Changing a nanobody against an Austropuccinia psidii protein

The target is the reverse transcriptase RNase H-like domain-containing protein from Austropuccinia psidii MF-1.

Target sequence: MPDFKLPFKLYIDSTGDGVGAALHQVQIINDKPVEGPICFISRQIKPTEARYGASQMECLCLVWDLEELNYLLEGCAFEVITDCTTVESLLNMKTPNRHILRWQIAIQEYRGNMSIVHKNGNIHKKCRWNEHIDITK

Starting nanobody, numbered sequentially along its chain: QVQLQESGGGLVQAGGSLRLSCAASGSTFSIRDMGWYRQAPGKLRELVAAIDSNGYTKYADSVKGRFTISRDNAKNTVYLQMNSLKAEDTAVYYCNALRRENGVPDFYWGQGTQVTVSS

Co-folded model of the target and the binder:
């Protein structure tokens, strides 16, 4: 059972064929922090989504995961753990196209309670630094 | 409410196979995602496999190619076919389900079934 007084961890993951997240929480058991799973969600991408690059797919993933888990996460602090270093840049882009703008709007209610944390270590393969982003299609 | 009941665990020799079942009962209409987790002594509970209502699957890297998740929506039952079992697969296996009703997600856990792989 989740403890809504404690923060959640949302591990987001996207691939060329699907998006999803693992929702975890660190709870104090016998005075020790213990991380455990709460649930897992996923879906196959739609045909119209197949054109997205890795950074765009991770943004789509985050937005979808938040929409699906809204009632669990609303009003709660949580970290989004991603292996994509550019997702935050897309969500903060000053001149977004229509698709990115829609995603930026969708996450606004979470900005006060959400932090985006990148995996330790090297830039992850899914969000390559030099990937060109094109969602005009 | 939803109740989850796992079955099919037991003792099996390395290289063998087992099939786990998890039957959901109660208010099962809106179950979207089902899956299997496992927990070995002293380790964190980890996702093994998940399947959504449309049949989309996801697997842990450690079980890809050996385990297959499948789902019978008419029976509200999820299965985990475990082949080529290794000692490392020894754990309690837990069923998990996510239900959505009126946009509100609920999640449920089974009590677990022990799988023991002997060498």
């Amino acid at each position: 059972m989740p403890d809504f007084k404690l923060p959640f961890k949302l591990y987001i993951d996207s691939t060329g064929d699907g998006v999803g997240a693992a929702l975890h929480q660190v709870q104090i058991i016998n005075d020790k922090p213990v991380e455990g799973p709460i649930c897992f969600i996923s879906r196959q991408i739609k045909p119209t989504e197949a054109r997205y690059g890795a950074s765009q797919m991770e943004c789509l993933c985050l937005v979808w995961d938040l929409e699906e888990l809204n009632y669990l996460l609303e009003g709660c602090a949580f970290e989004v753990i991603t292996d994509c270093t550019t997702v935050e840049s897309l969500l903060n882009m000053k001149t977004p196209n229509r698709h990115i703008l829609r995603w930026q709007i969708a996450i606004q209610e979470y900005r006060g309670n959400m932090s985006i944390v990148h995996k330790n270590g090297n830039i992850h393969k899914k969000c390559r630094w030099n990937e060109h982003i094109d969602i005009t299609k | 409410q939803v109740q989850l009941q796992e079955s099919g665990g037991g003792l099996v020799q390395a290289g063998g196979s087992l099939r786990l079942s998890c039957a959901a009962s109660g208010s099962t209409f809106s179950i979207r995602d089902m899956g299997w987790y496992r927990q070995a002594p002293g380790k964190l509970r980890e996702l093994v496999a998940a399947i959504d209502s449309n049949g989309y699957t996801k697997y842990a890297d450690s079980v890809k190619g050996r385990f297959t998740i499948s789902r019978d929506n008419a029976k509200n039952t999820v299965y985990l076919q475990m082949n080529s079992l290794k000692a490392e697969d020894t754990a309690v296996y837990y069923c998990n389900a996510l239900r959505r009703e009126n946009g509100v997600p609920d999640f449920y856990w089974g009590q677990g079934t022990q799988v023991t792989v002997s060498s």

Nothing here is measured in an assay; a model predicts every structure and every effect on binding.

Does R100Y leave the nanobody binding the target better or worse than the starting design? Far worse, the model predicts. In the binder's CDR3 loop, R100 lies against target E68, forming a salt bridge and a hydrogen bond to its backbone. With tyrosine, no reliable placement emerges, plausibly because a neutral ring cannot match arginine's charge and flexible reach. The starting design remains the current lead.

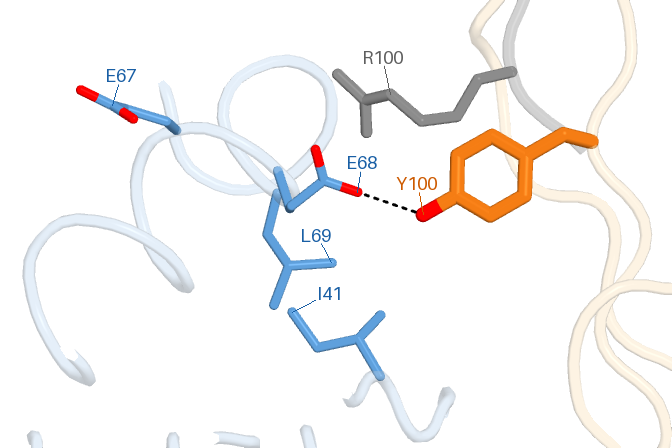
R100Y near target E67, E68 and L69, with the old side chain gray, the new one orange and target residues blue. In every panel, a dashed line is a polar contact in that particular model; the text counts only contacts that most of the models share.

If D52S/Y56F were made, would binding suffer? Yes, predicted binding suffers, and the pair is dropped. In CDR2, binder D52 only grazes the target, while Y56 hydrogen bonds to target D17 and rests on D17, S42, R43 and Q44. Phenylalanine lacks the hydroxyl for that bond, but the variant's position is uncertain and neither change can be blamed alone.

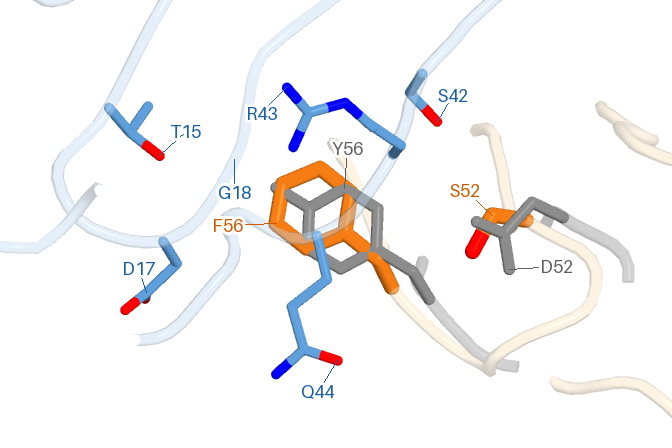
D52S/Y56F beside target D17, S42, R43 and Q44.

Is binding gained or reduced with K58Y/V104L? Greatly reduced, by prediction. Binder K58 forms a salt bridge with target D13 and leans on F40, while binder V104 meets target Y71. The variant finds no convincing fit. Losing the charge pair is a likely cause, although the larger leucine may contribute.

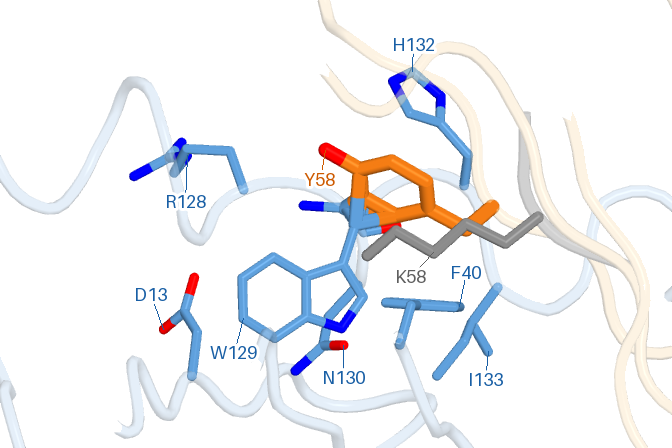
K58Y with target D13, F40 and nearby residues including R128.

Does F29S/D33N/L98Y cost us anything in binding? No, it gains predicted binding and becomes the current lead. Binder D33 and L98 hardly reach the target. Now N33 rests on target I41 and hydrogen bonds to the side chain and backbone of S42. Binder Y98 lies against target I41, E68 and L69, hydrogen bonding to E68's side chain and backbone, and binder R100 adds a bond to the backbone of target E67. Tyrosine seems long enough to span the target's strand and helix. Binder position 29 makes no lasting contact either way, but the three changes share the credit.

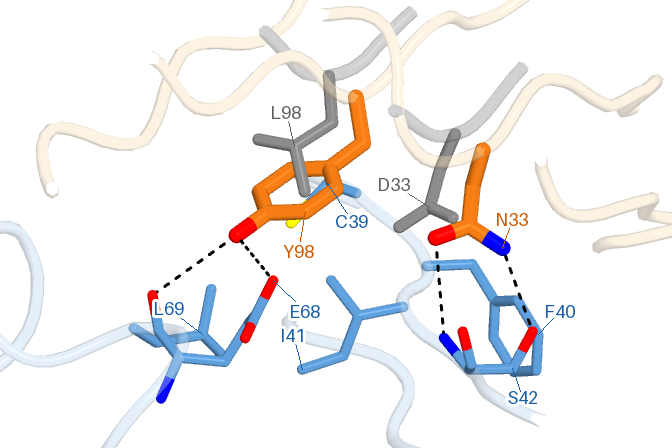
D33N/L98Y with target I41, S42, E68 and L69.

Would the D52W/Y98H variant be expected to bind less well than the current lead? Yes, much weaker binding is predicted, and the model cannot settle on a complex. Histidine may be too short to reproduce binder Y98's bonds to target E68, while tryptophan may crowd target S42, R43 and Q44, which binder D52 only brushes.

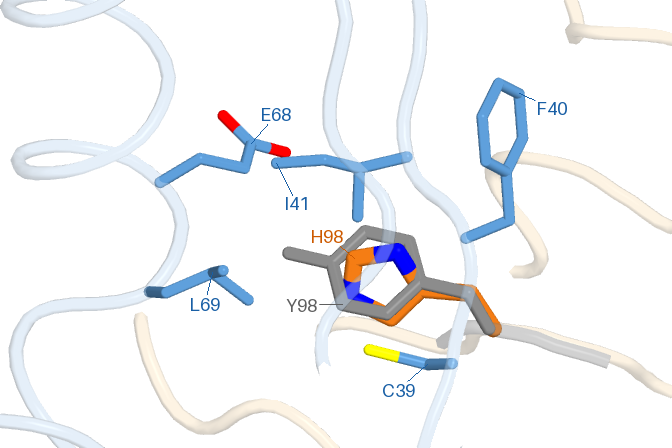
Y98H laid onto the earlier design's pose, near target I41, E68 and L69.

Does R32E/G103I raise, lower or preserve binding? It lowers predicted binding sharply. Binder R32, in CDR1, forms a salt bridge with target E68, so glutamate would probably set like charges against each other. Isoleucine also adds bulk where binder G103 skims target Y71. There is no dependable structure to separate these effects.

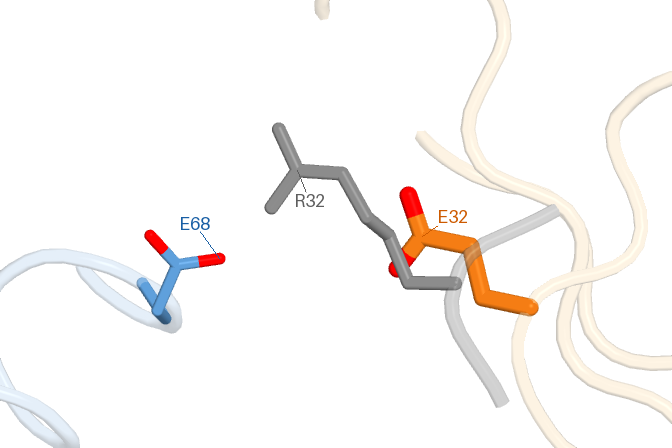
R32E beside target E68.

Does N33Y/Y98M/P105F leave binding better or worse than in the current lead? Far worse, according to the model, which cannot place the variant securely. The changes replace binder N33 and Y98, the hydrogen bonding partners of target S42 and E68, along with binder P105, which sits against target Y71 and L72. Lost bonds and crowding by the new rings are both possible causes.

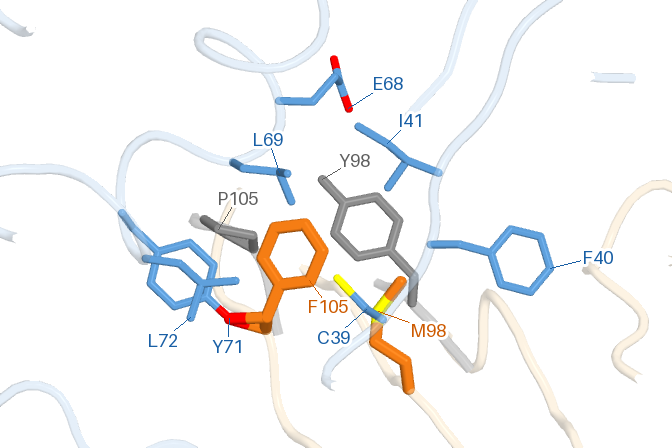
Y98M/P105F with target I41, E68, Y71 and L72.

If Y56N/G103N were made, would binding suffer? Yes, it is predicted to suffer badly. Binder Y56 covers target D17, G18, S42, R43 and Q44, whereas N56 merely grazes Q44 and I133. Binder position 103 stays marginal. The nanobody shifts, bringing its K58 onto target C127 and R128, while its N33, L47 and Y98 lose their packing on target I41, F40 and L69, respectively. This suggests that a ring at 56 helps hold the orientation.

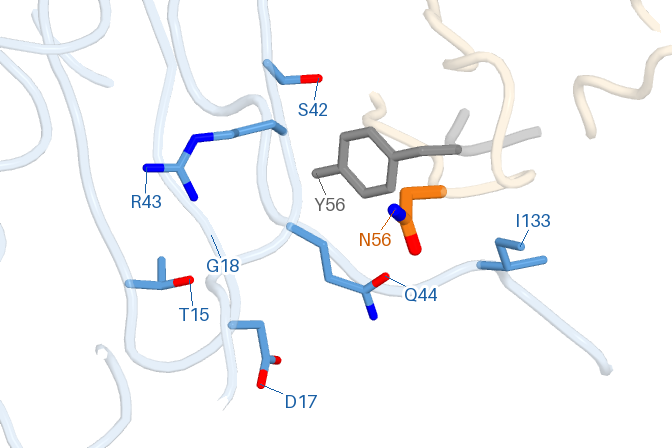
Y56N with target D17, G18, Q44 and I133.

Is binding gained or reduced with D52S alone? Gained, in the prediction, and this variant becomes the current lead. Like the aspartate, binder S52 scarcely meets the target, so the differences appear elsewhere. Binder Y56 gains a hydrogen bond to target T15, and binder N96 and Y98 settle against target C39, though binder P105 eases off target Y71. A smaller, uncharged residue may let its neighbours seat more closely.

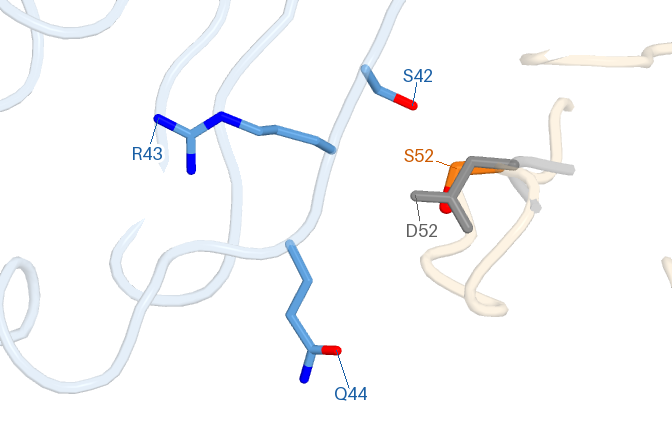
D52S beside target S42, R43 and Q44.

Does Y59H/N96F/F107Y cost us anything in binding? Yes, a great deal of predicted binding is lost, and no trustworthy arrangement emerges. Binder N96 hydrogen bonds to the backbone of target I38, and binder F107 nestles among target P2, L23, I38, C39 and L72. A ring at 96 may sacrifice that bond, and a hydroxyl at 107 may suit the nonpolar surroundings poorly. Binder Y59 has no steady contact to lose.

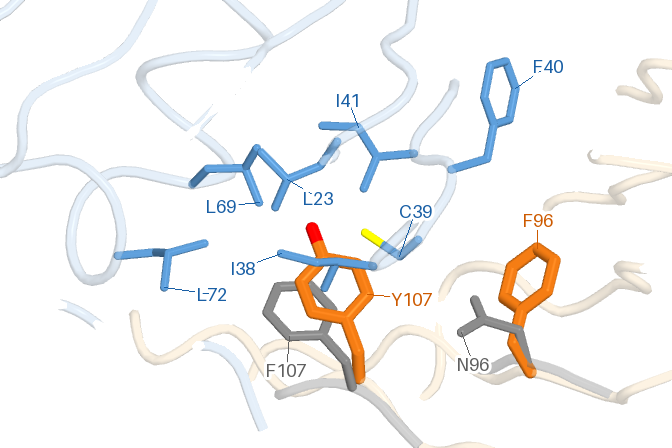
N96F/F107Y laid onto the earlier design's pose, near target L23, I38, C39 and L72.

Would the R32N/N96Y/P105W variant be expected to bind less well than the current lead? Yes, far weaker binding is predicted. The binder gives up R32's salt bridge to target E68 and takes on large rings at 96, beside target I38 and C39, and at 105, beside the target helix. Charge loss or crowding could explain it, but the variant's contacts remain unresolved.

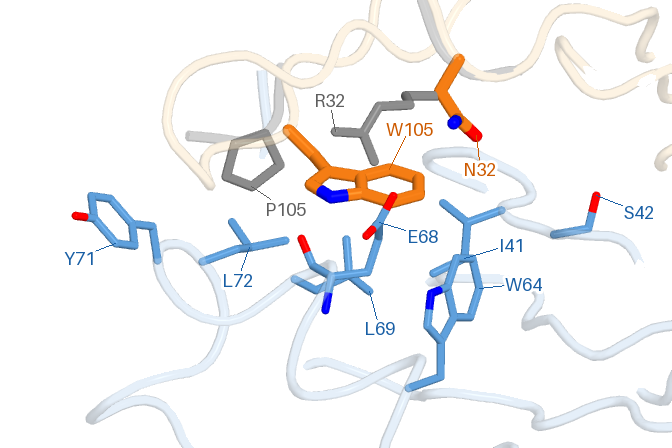
R32N/P105W laid onto the earlier design's pose, near target E68, Y71 and L72.

Does S52G raise, lower or preserve binding? It lowers computed binding greatly. Binder S52's light touch on target S42 disappears, as do Y56's bond to target T15 and the packing of N96 and Y98 on target C39. Binder P105 does gain contact with target Y71 and L72. Glycine may loosen CDR2, although the contacts alone hardly explain so large a drop.

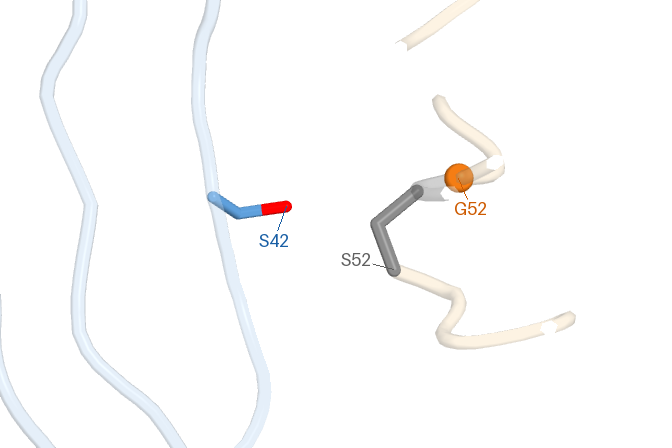
S52G beside target S42.

Does Y56F/P105I leave binding better or worse than in the current lead? Better, the model predicts, and both changes are carried forward. Binder F56 loses the bond to target T15 but keeps the ring's packing, while binder I105 rests on target L69, which proline only brushed. Binder N33 gains contact with target F40, though its bond to the S42 backbone goes, along with R100's bond to target E67 and V104's packing on target Y71. Better nonpolar fit may outweigh these losses. D52S and Y56F, unfavourable together in the starting design, are now both present, so their effect appears to depend on the surrounding sequence.

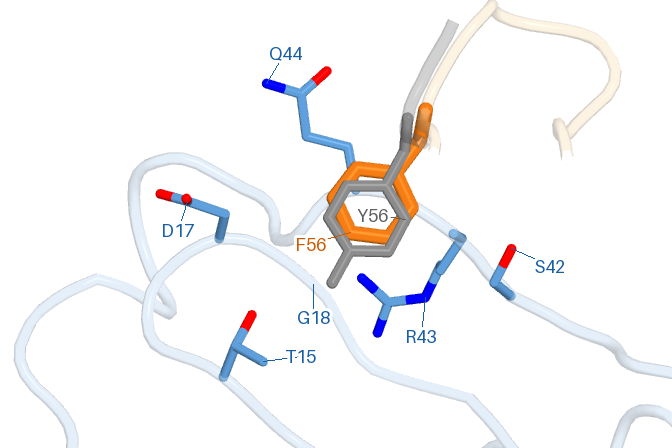
Y56F with target T15, D17, G18, S42, R43 and Q44.

If F56L/F107H were made, would binding suffer? Yes, severely, by prediction, and the binder's placement becomes doubtful. Leucine lacks the flat face that binder F56 spreads over target D17, G18 and S42 through Q44. Histidine brings polarity where binder F107 meets target L23, I38 and L72. Either could be responsible.

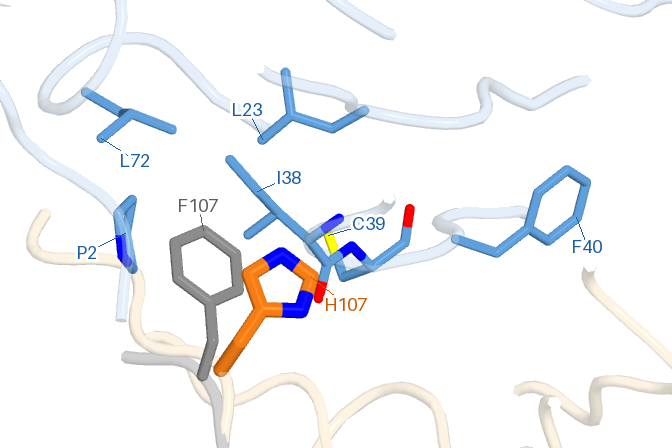
F107H laid onto the earlier design's pose, near target P2, L23, I38 and L72.

Is binding gained or reduced with N33L/F56E/R100Y? Much reduced, in the model, with no clear bound arrangement. Leucine cannot supply binder N33's side-chain hydrogen bond to target S42, and glutamate replaces a ring with negative charge near target D17. R100Y, beside target E68, has already fared poorly alone.

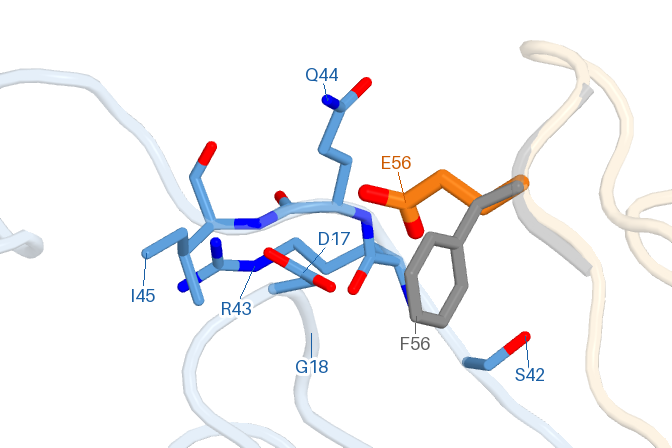
F56E laid onto the earlier design's pose, near target D17, R43 and Q44.

Does R100Q/G103D/I105L cost us anything in binding? Yes, predicted binding is lost. Binder D103 gains a hydrogen bond and packing with target Y71, and binder L105 reaches target L72 as well as L69. However, binder Q100 only skims target E68, where arginine packed and bonded to the backbone. Binder F107 also loses target L23, and N33 trades packing on target F40 for a backbone bond. The new contacts apparently fail to repay the losses.

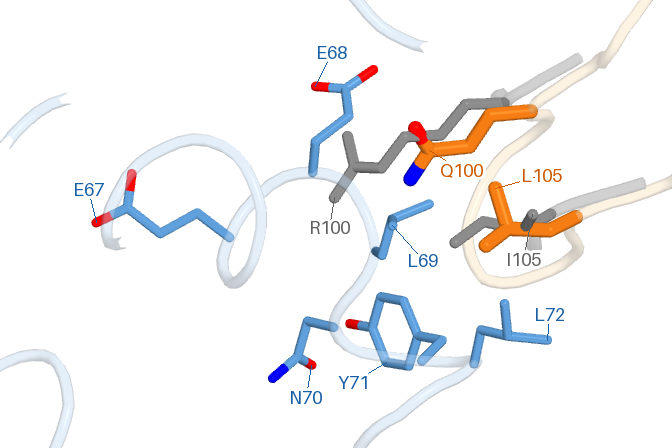
R100Q/I105L with target E68, L69, Y71 and L72.

Would the N54E/Y98S/R100Q variant be predicted to bind less well than the current lead? Yes, much weaker binding is expected, and no credible complex appears. Serine is probably too small to fill binder Y98's place among target C39, I41, E68 and L69, and replacing binder R100 may further loosen the hold on E68. Binder N54 only grazes target Q44, so its part is unclear.

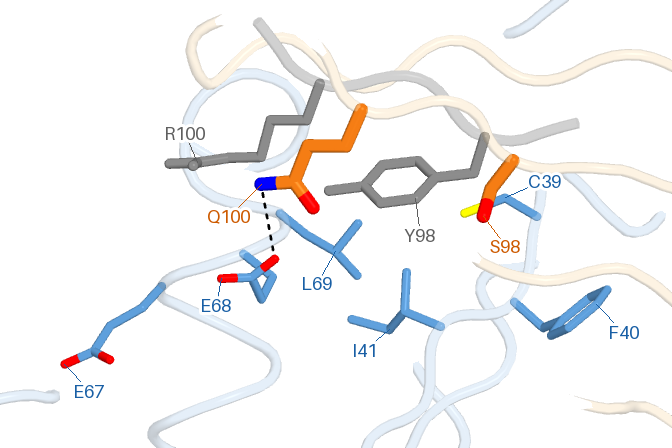
Y98S/R100Q with target C39, I41, E68 and L69.

Does S52A/Y98I/G103R raise, lower or preserve binding? It lowers predicted binding steeply and leaves the binder's position uncertain. Isoleucine has neither the reach nor the hydroxyl that binder Y98 offers target E68. Removing the hydroxyl at binder position 52 and adding a long arginine near target Y71 may also matter.

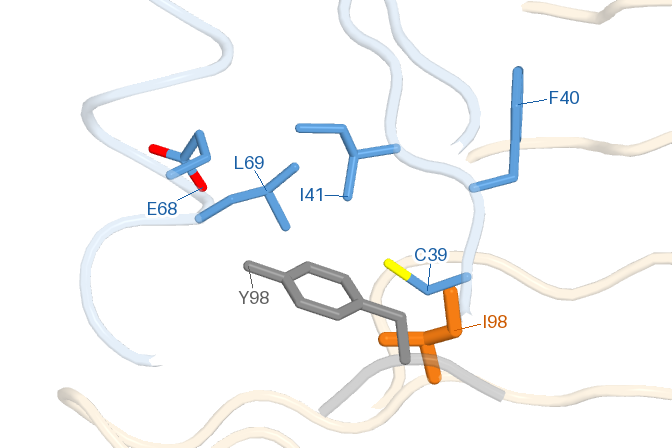
Y98I with target C39, I41, E68 and L69.

The best design overall carries F29S/D33N/D52S/Y56F/L98Y/P105I. It is predicted to bind far better than the starting nanobody, and its interface is modelled with confidence.

Final sequence: QVQLQESGGGLVQAGGSLRLSCAASGSTSSIRNMGWYRQAPGKLRELVAAISSNGFTKYADSVKGRFTISRDNAKNTVYLQMNSLKAEDTAVYYCNAYRRENGVIDFYWGQGTQVTVSS

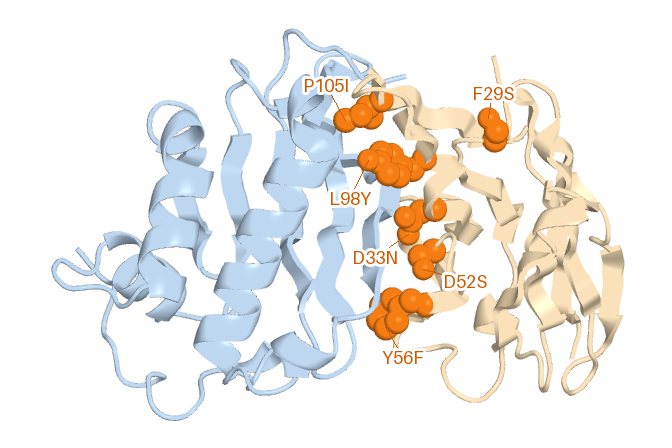
The final complex, with the target pale blue, the binder pale orange and side chains that differ from the start as orange spheres.

The predictions favor a binder that covers the target's strand from P37 to Q44 while holding the helix around E68. Tyrosine at binder position 98 links the two through packing and hydrogen bonds. Arginines at 32 and 100 suit target E68, lysine at 58 pairs with target D13, and asparagines at 33 and 96 hydrogen bond along the strand.

For packing, the predictions favor an aromatic ring at binder position 56, phenylalanine at 107 in the nonpolar patch around target I38, and a medium aliphatic residue such as isoleucine at 105. Binder Y37, R45, L47, A50 and W109, never varied, cover target P37 and F40. At binder position 52, serine does better than aspartate or glycine despite little direct contact.

The predictions disfavor removing those positive charges, replacing Y98, losing the ring at 56, adding polarity at 107, or putting bulky rings at 33, 52, 96 or 105. Only positions 52 and 100 are tested by single changes, so the other preferences are inferences from changes made together.